Client: A tryptophan sits midway along a largely hydrophobic, helical face of my target, a WXG100 family type VII secretion target from Actinomycetes. I have a 63-residue, two-helix minibinder for that face.

The target sequence is: MSQHIAVTPTELRDQATQVSNGAADVSELLGRLLGQVRDLAARWEGSGSEAFQQLFEEWRQGADMTRQGMEGIAAFLNNAATAFEDVDDQIRQAAQR

The starting binder is: MKDELKKDMEEIQKDLQELTEKLEKLKKDVDEAGDDEGSKKISYFIYMLKQMEFGLEKEIKNM

Backbone model:
């Protein structure tokens, strides 16, 4: 069965831009959350603080990995759109010759 | 003081839920773009965020 995805380079690039904008929004919210968690951890100085700080560190690492993954997805889609444009241009130029 | 710390943790939980919603929307956009691997990565991150939210709730409950 043939699969049918976005059919034009312009549509693929628009989708990549939308994903890049969404990834930027996620990254901004993650940065805000990291600041909130850091401020919270600075005020948490009780006898149970070591276990809680390890939870925050694991959470911080997960948030950082999520942010890196978002950047990779956006870069992948932009690269795919560029490669699709290059192939489409070569086909169009060959047809014109 | 303890109430203040717990309230801040609950606000962080609320922001985690907002982040999860944004990731779910991003997943739909990535699915429409045909990037199956990207969609799976986002799903894994959503799962990780929900696990972290659950862990934070558990700590709040023990306060």
């Amino acid at each position: 069965m043939s699969q049918h995805i976005a059919v034009t380079p312009t549509e693929l690039r628009d989708q990549a831009t939308q994903v890049s904008n969404g990834a930027a929004d996620v990254s901004e919210l993650l940065g805000r959350l990291l600041g909130q968690v850091r401020d919270l951890a600075a005020r948490w100085e009780g006898s149970g603080s070591e276990a809680f700080q390890q939870l925050f560190e694991e959470w911080r690492q997960g948030a950082d990995m999520t942010r890196q993954g978002m950047e990779g997805i956006a870069a992948f889609l932009n690269n795919a759109a560029t490669a699709f444009e290059d192939v489409d241009d070569q086909i169009r130029q060959a047809a014109q010759r | 003081m303890k109430d203040e710390l717990k309230k801040d943790m609950e606000e962080i939980q609320k922001d985690l839920q907002e982040l999860t919603e944004k990731l779910e929307k991003l997943k739909k956009d990535v699915d429409e773009a045909g990037d199956d691997e990207g969609s799976k990565k986002i799903s894994y991150f959503i799962y990780m965020l929900k696990q972290m939210e659950f862990g934070l709730e558990k700590e709040i409950k023990n306060m």

Consultant: That tryptophan is the target's Trp59. All the structures and binding effects here are computed, and none is measured. Each mutant is built on the running best and compared with it. Swaps are always in the binder, and the partners I name are the target's.

Client: What about glycine in place of Glu4, which forms a salt bridge from helix 1 to Arg43?

Consultant: Predicted binding is about the same, so the starting design stays. Glycine hardly reaches Arg43, suggesting that this bridge contributes little.

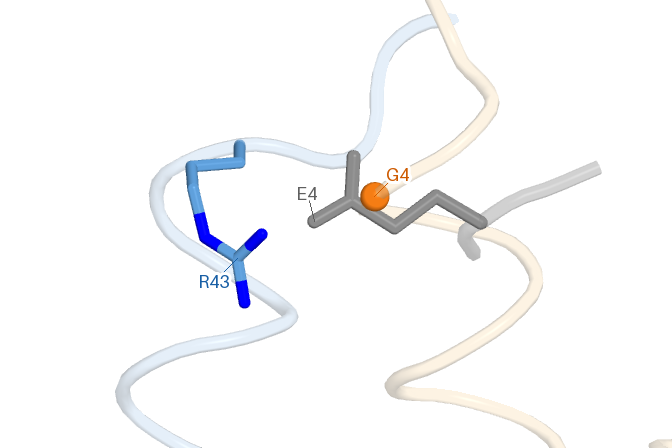
Glycine in place of Glu4 near Arg43, with the old side chain gray, the new one orange and target residues blue. Dashes in these pictures mark polar contacts in a single prediction; the discussion ignores those that don't recur across predictions.

Client: Take leucine in place of Met9 and phenylalanine in place of Met52. In helix 1, Met9 rests on Leu40, Trp44 and the target's Phe52; in helix 2, Met52 meets Trp59.

Consultant: This mutant is a far better predicted binder and becomes the running best. Leu9 keeps only Leu40, while the new ring reaches Val37, Leu55 and Trp59. Both suit a hydrophobic surface, but this comparison cannot divide the credit.

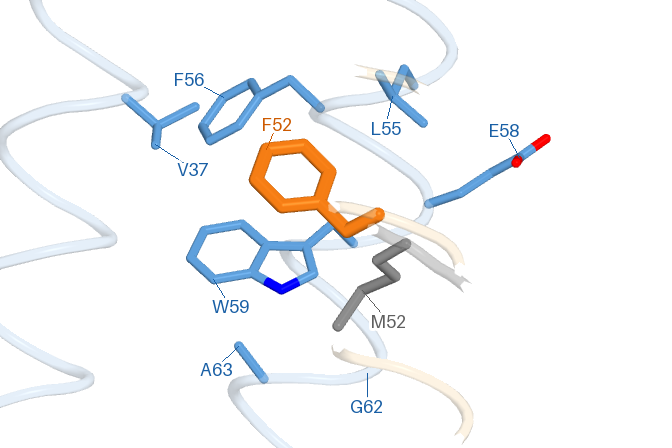
Phenylalanine in place of Met52, with the target's Val37, Leu55, Phe56 and Trp59.

Client: And methionine in place of Asp8, methionine in place of Lys41, and threonine in place of Leu49? Asp8 pairs with Arg43; in helix 2, Lys41 grazes Ile73 and Leu49 grazes Trp59.

Consultant: Together they are expected to help, and all three carry forward. Met8 lies against Asp39, Leu40 and Arg43, Met41 covers Thr66, Gly69 and Ile73, and Thr49 hydrogen-bonds to Trp59. The binder's Asp15 and Glu18 also gain salt bridges to Arg32. Broader packing and the new polar bonds may both contribute.

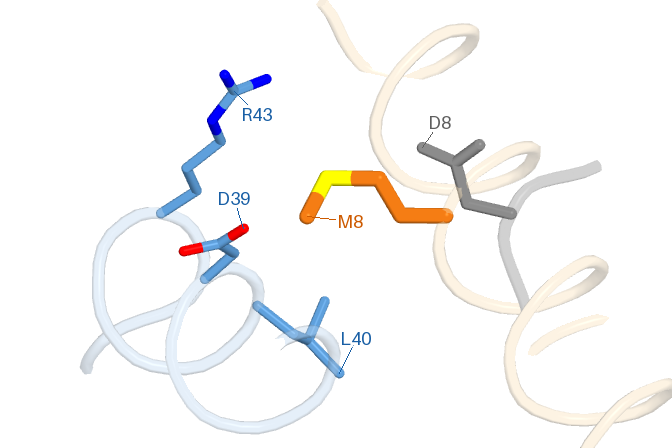
Methionine in place of Asp8, beside Asp39, Leu40 and Arg43.

Client: Suppose we put tryptophan in place of Ile12, glutamate in place of Phe52, and threonine in place of Glu59.

Consultant: Ile12, in helix 1, touches Gln36, Val37 and Leu40. The binder's Phe52 now meets Val37, Phe52, Leu55, Phe56 and Trp59. Glu59, late in helix 2, contacts Trp44 and the target's Phe52 and hydrogen-bonds to Ser49. The swaps are predicted to weaken binding greatly. Trp12 reaches more residues, but Glu52 keeps only Leu55 and Trp59, and Thr59 only the target's Phe52. A charge among hydrophobic side chains is a plausible cause, as is crowding by Trp12.

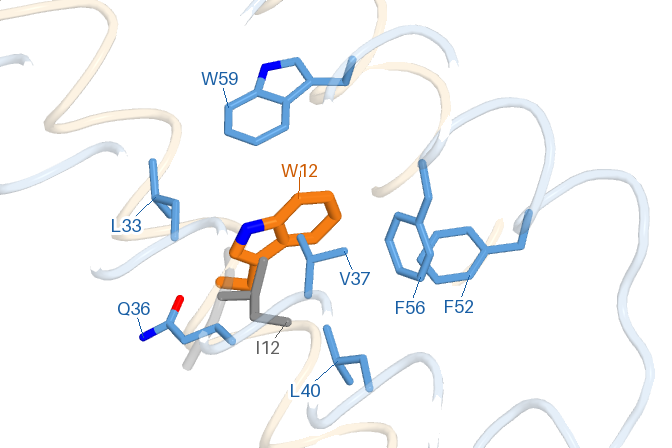
Tryptophan in place of Ile12, among Leu33, Val37, Leu40, Phe56 and Trp59.

Client: In helix 2, what of tryptophan in place of Gly38, lysine in place of Phe45, and valine in place of Met48?

Consultant: Gly38 skims Ile73, Phe45 spans Leu30, Trp59, Gly62, Ala63 and Thr66, and Met48 lies on Glu58 and Gly62. The result is a poorer predicted binder. Trp38 gains Ile73 and Phe76, but Lys45 holds only Thr66, with a hydrogen bond, and Val48 just brushes Trp59. Lost packing may outweigh the gain, though no swap is isolated.

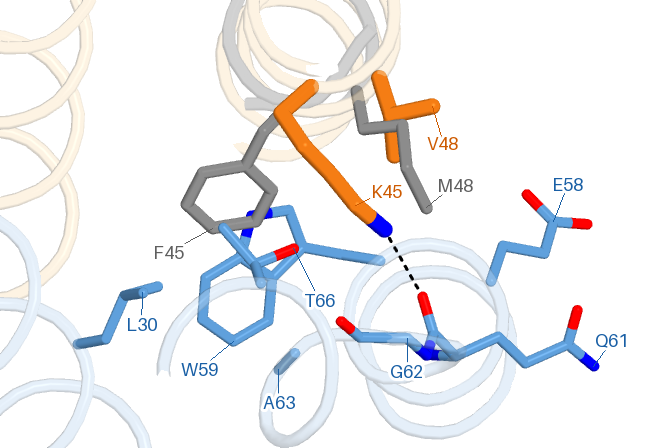
Lysine in place of Phe45 and valine in place of Met48, near Leu30, Glu58, Trp59, Gly62 and Thr66.

Client: Consider alanine in place of Glu4, leucine in place of Glu32, and proline in place of Glu59. Glu4 pairs with Arg43, Glu32 makes a backbone hydrogen bond from helix 1 to Gln15, and Glu59 contacts Trp44, Ser49 and the target's Phe52.

Consultant: Predicted binding hardly changes, and the running best stands. All three polar bonds disappear, so they seem dispensable. Pro59 still touches Trp44, and proline may be tolerable this near the chain's end.

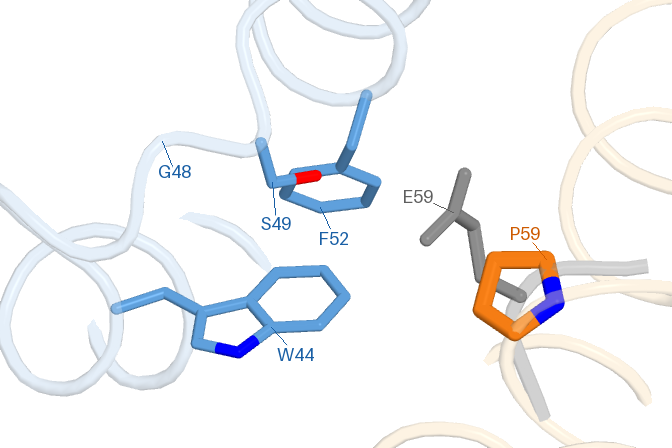
Proline in place of Glu59, beside the target's Trp44, Ser49 and Phe52.

Client: How about isoleucine in place of Leu5, which meets Leu40 and Trp44 from helix 1, and lysine in place of Glu32, Gln15's partner?

Consultant: They are expected neither to help nor to hurt. Ile5 keeps both partners and adds Arg43, while Lys32 loses the hydrogen bond. Either branched side chain seems to suit position 5.

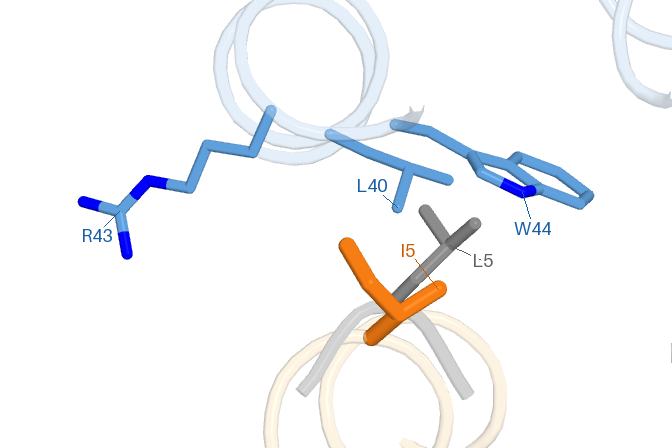
Isoleucine in place of Leu5, with Leu40, Arg43 and Trp44.

Client: What if we restore methionine in place of Phe52, whose ring sits among Val37, Leu55 and the target's aromatics?

Consultant: The mutant is a comparable predicted binder and is not kept. Methionine loses Val37 and Leu55 but retains the target's Phe52, Phe56 and Trp59. The ring is apparently unnecessary in this background, so the earlier gain may owe much to Leu9.

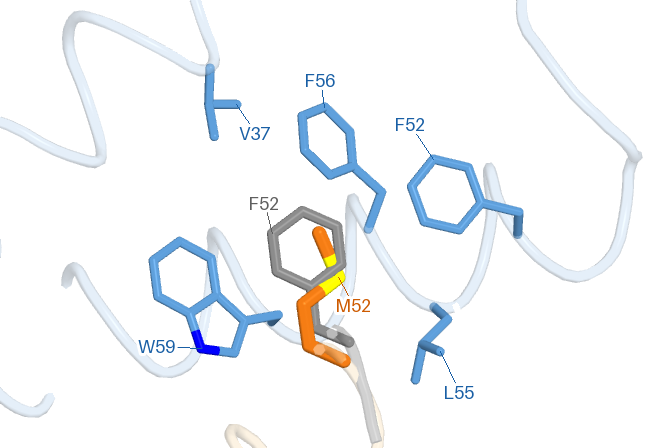
Methionine in place of Phe52, among the target's Val37, Phe52, Leu55, Phe56 and Trp59.

Client: Try alanine in place of Leu23, glutamate in place of Asp35, and proline in place of Met41.

Consultant: Leu23, in helix 1, touches Val26; Asp35, in the connecting loop, touches Phe76; and Met41 covers Thr66, Gly69 and Ile73. This set is expected to hurt badly. Glu35 adds Ile73, but Ala23 and Pro41 almost lose contact, and the binder's Leu19 and Phe45 leave Leu30. Proline may distort helix 2, and the smaller alanine could add to the loss.

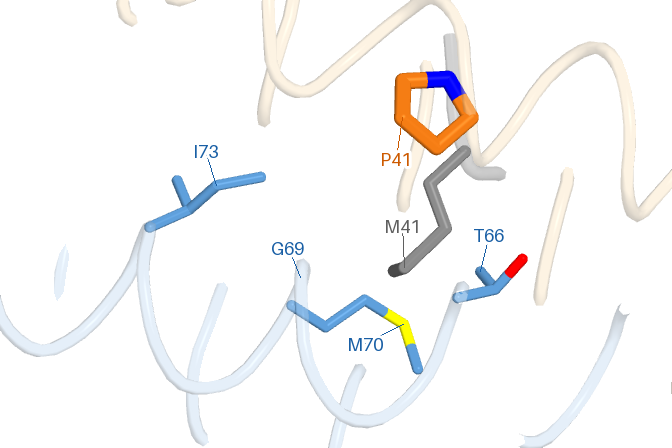
Proline in place of Met41, near Thr66, Gly69, Met70 and Ile73.

Client: What about isoleucine in place of Leu5, by Leu40 and Trp44, with lysine in place of Glu37, a helix 2 residue without a lasting partner?

Consultant: Binding is predicted to stay about level, so neither is kept. Ile5 again adds Arg43. Lys37 also finds no partner, which probably explains why reversing the charge matters little.

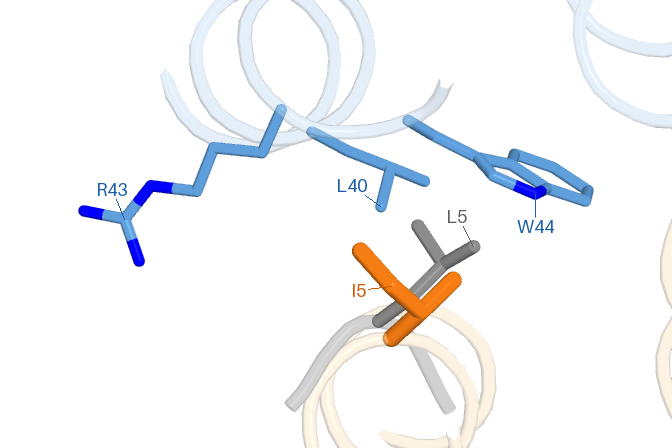
Isoleucine in place of Leu5, against Leu40, Arg43 and Trp44.

Client: Take alanine in place of Leu19, tryptophan in place of Phe52, and aspartate in place of Glu59.

Consultant: Leu19, midway along helix 1, contacts Leu29, Leu30 and Leu33; the binder's Phe52 occupies the patch around Trp59; and Glu59 reaches Trp44, Ser49 and the target's Phe52. This is a much poorer predicted binder. Ala19 keeps only Leu29, Trp52 retains the same partners, and Asp59 scarcely reaches any. A gap beside the target's leucines is one likely cause, though the larger ring could also fit badly.

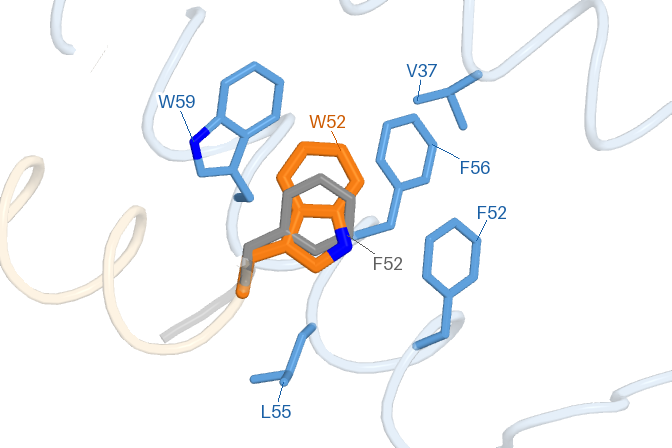
Tryptophan in place of Phe52, with the target's Val37, Phe52, Leu55, Phe56 and Trp59.

Client: And aspartate in place of Glu4, histidine in place of Gly34, and glutamate in place of Phe45? Glu4 pairs with Arg43, the loop's Gly34 has no regular partner, and Phe45 stretches from Leu30 to Thr66.

Consultant: No clear change in binding is predicted, and the running best remains. Asp4 and His34 make no lasting contacts. Glu45 hydrogen-bonds to Trp59 and touches Ala63 and Thr66. That bond may offset the lost ring, so position 45 need not be hydrophobic.

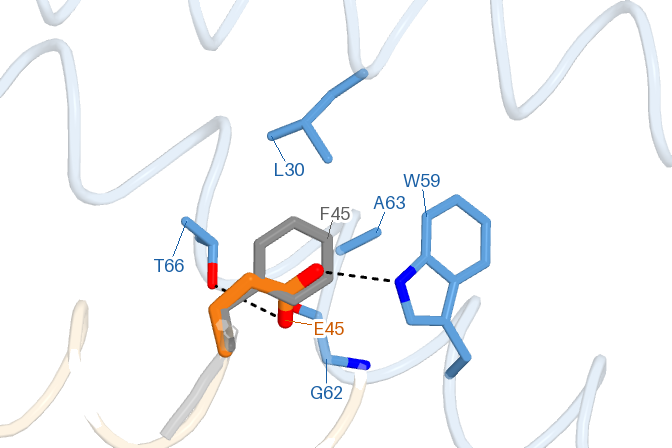
Glutamate in place of Phe45, near Leu30, Trp59, Ala63 and Thr66.

Client: Consider isoleucine in place of Leu5, threonine in place of Leu56, and isoleucine in place of Glu59.

Consultant: Leu5 touches Leu40 and Trp44. Leu56, in helix 2, meets the target's Phe52, as does Glu59, which also reaches Trp44 and Ser49. The combination is predicted to strengthen binding and becomes the running best. Ile5 adds Arg43, Thr56 keeps its partner, and Ile59 trades the Ser49 bond for packing on Ala51 alongside both aromatics. Ile5 accompanied no gain earlier, which points toward the helix 2 swaps, perhaps because isoleucine suits those rings.

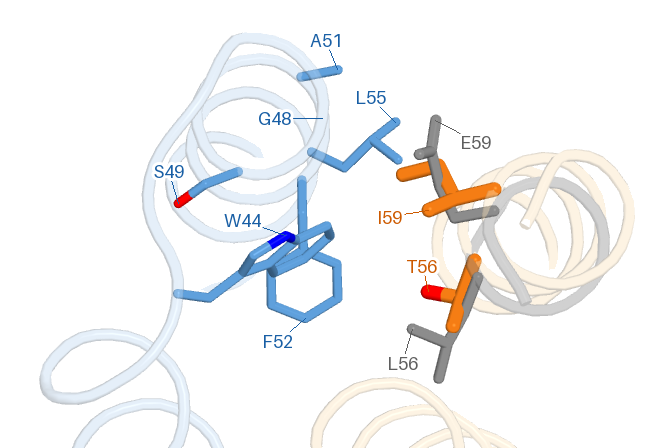
Isoleucine in place of Glu59 and threonine in place of Leu56, by the target's Trp44, Ala51 and Phe52.

Client: What of methionine in place of Asp35, the loop residue that now only grazes Ile73?

Consultant: It makes a better predicted binder and carries forward. Met35 nestles against Ile73, Phe76 and Leu77. As the sole swap it earns the credit, probably because a flexible nonpolar chain covers this patch better than a short charged one.

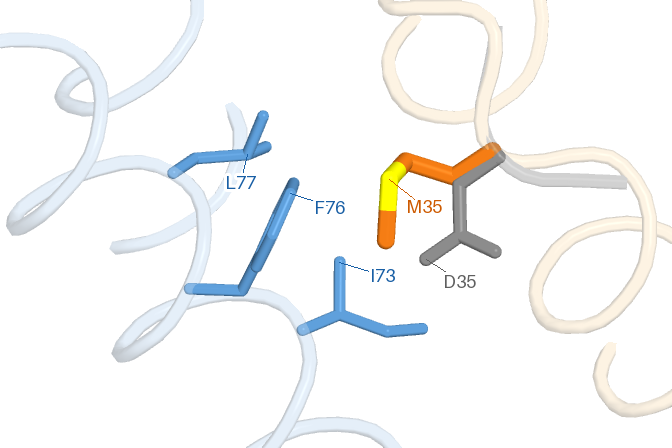
Methionine in place of Asp35, against Ile73, Phe76 and Leu77.

Client: How about tyrosine in place of Leu16, which meets Leu33 and Trp59 from helix 1?

Consultant: That swap alone is expected to hurt severely. Tyrosine has the same partners, so the contacts do not explain it. Its bulk or hydroxyl may be unwelcome in a snug hydrophobic space.

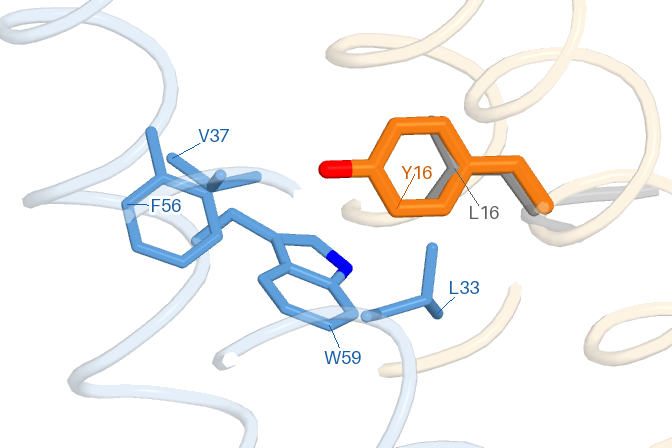
Tyrosine in place of Leu16, among Leu33, Val37, Phe56 and Trp59.

Client: And proline in place of both Lys22 and Phe45? Lys22 lies on Asp25 and Leu29 from helix 1, and Phe45 spans Leu30 to Thr66.

Consultant: The pair is predicted to weaken binding sharply. Pro22 barely reaches Leu29, Pro45 keeps only Thr66, and neighbouring binder residues lose hold of Leu29 and Leu30. Proline lacks a backbone hydrogen-bond donor, so both helices may be disrupted.

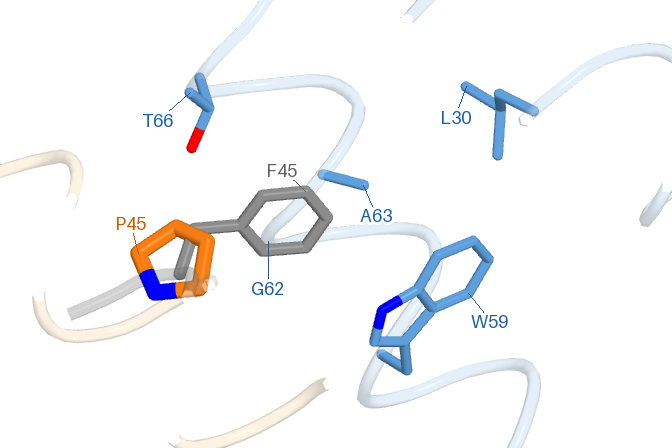
Proline in place of Phe45, near Leu30, Trp59, Gly62, Ala63 and Thr66.

Client: Which design comes out best overall?

Consultant: The mutant that gained Met35, a far better predicted binder than the start, with a confidently modelled interface. It also carries Ile5, Met8, Leu9, Met41, Thr49, Phe52, Thr56 and Ile59.

Its sequence is: MKDEIKKMLEEIQKDLQELTEKLEKLKKDVDEAGMDEGSKMISYFIYMTKQFEFGTEKIIKNM

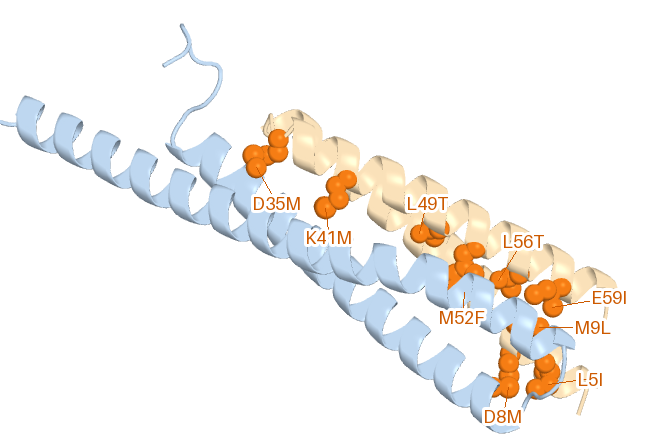
The final complex, with the target pale blue, the binder pale orange and side chains that differ from the start as orange spheres.

Client: So what does this target want from a binder?

Consultant: The predictions favor a long nonpolar stripe on two intact helices. Binder positions 5, 8, 9, 12 and 59 cover the region around Val37, Leu40 and Trp44 with aliphatic side chains. Near Trp59, they favor leucine at 16 and probably 19, with phenylalanine or methionine at 52. Thr49 supplies a hydrogen bond, and position 45 accepts phenylalanine or glutamate. Methionine at 35 suits the patch of Ile73, Phe76 and Leu77, while positions 4, 32, 34 and 37 look tolerant.

Avoid tyrosine at 16. On the weaker evidence of combined swaps, also avoid prolines well inside the helices, alanine at 19 or 23, tryptophan at 12 and a charge at 52.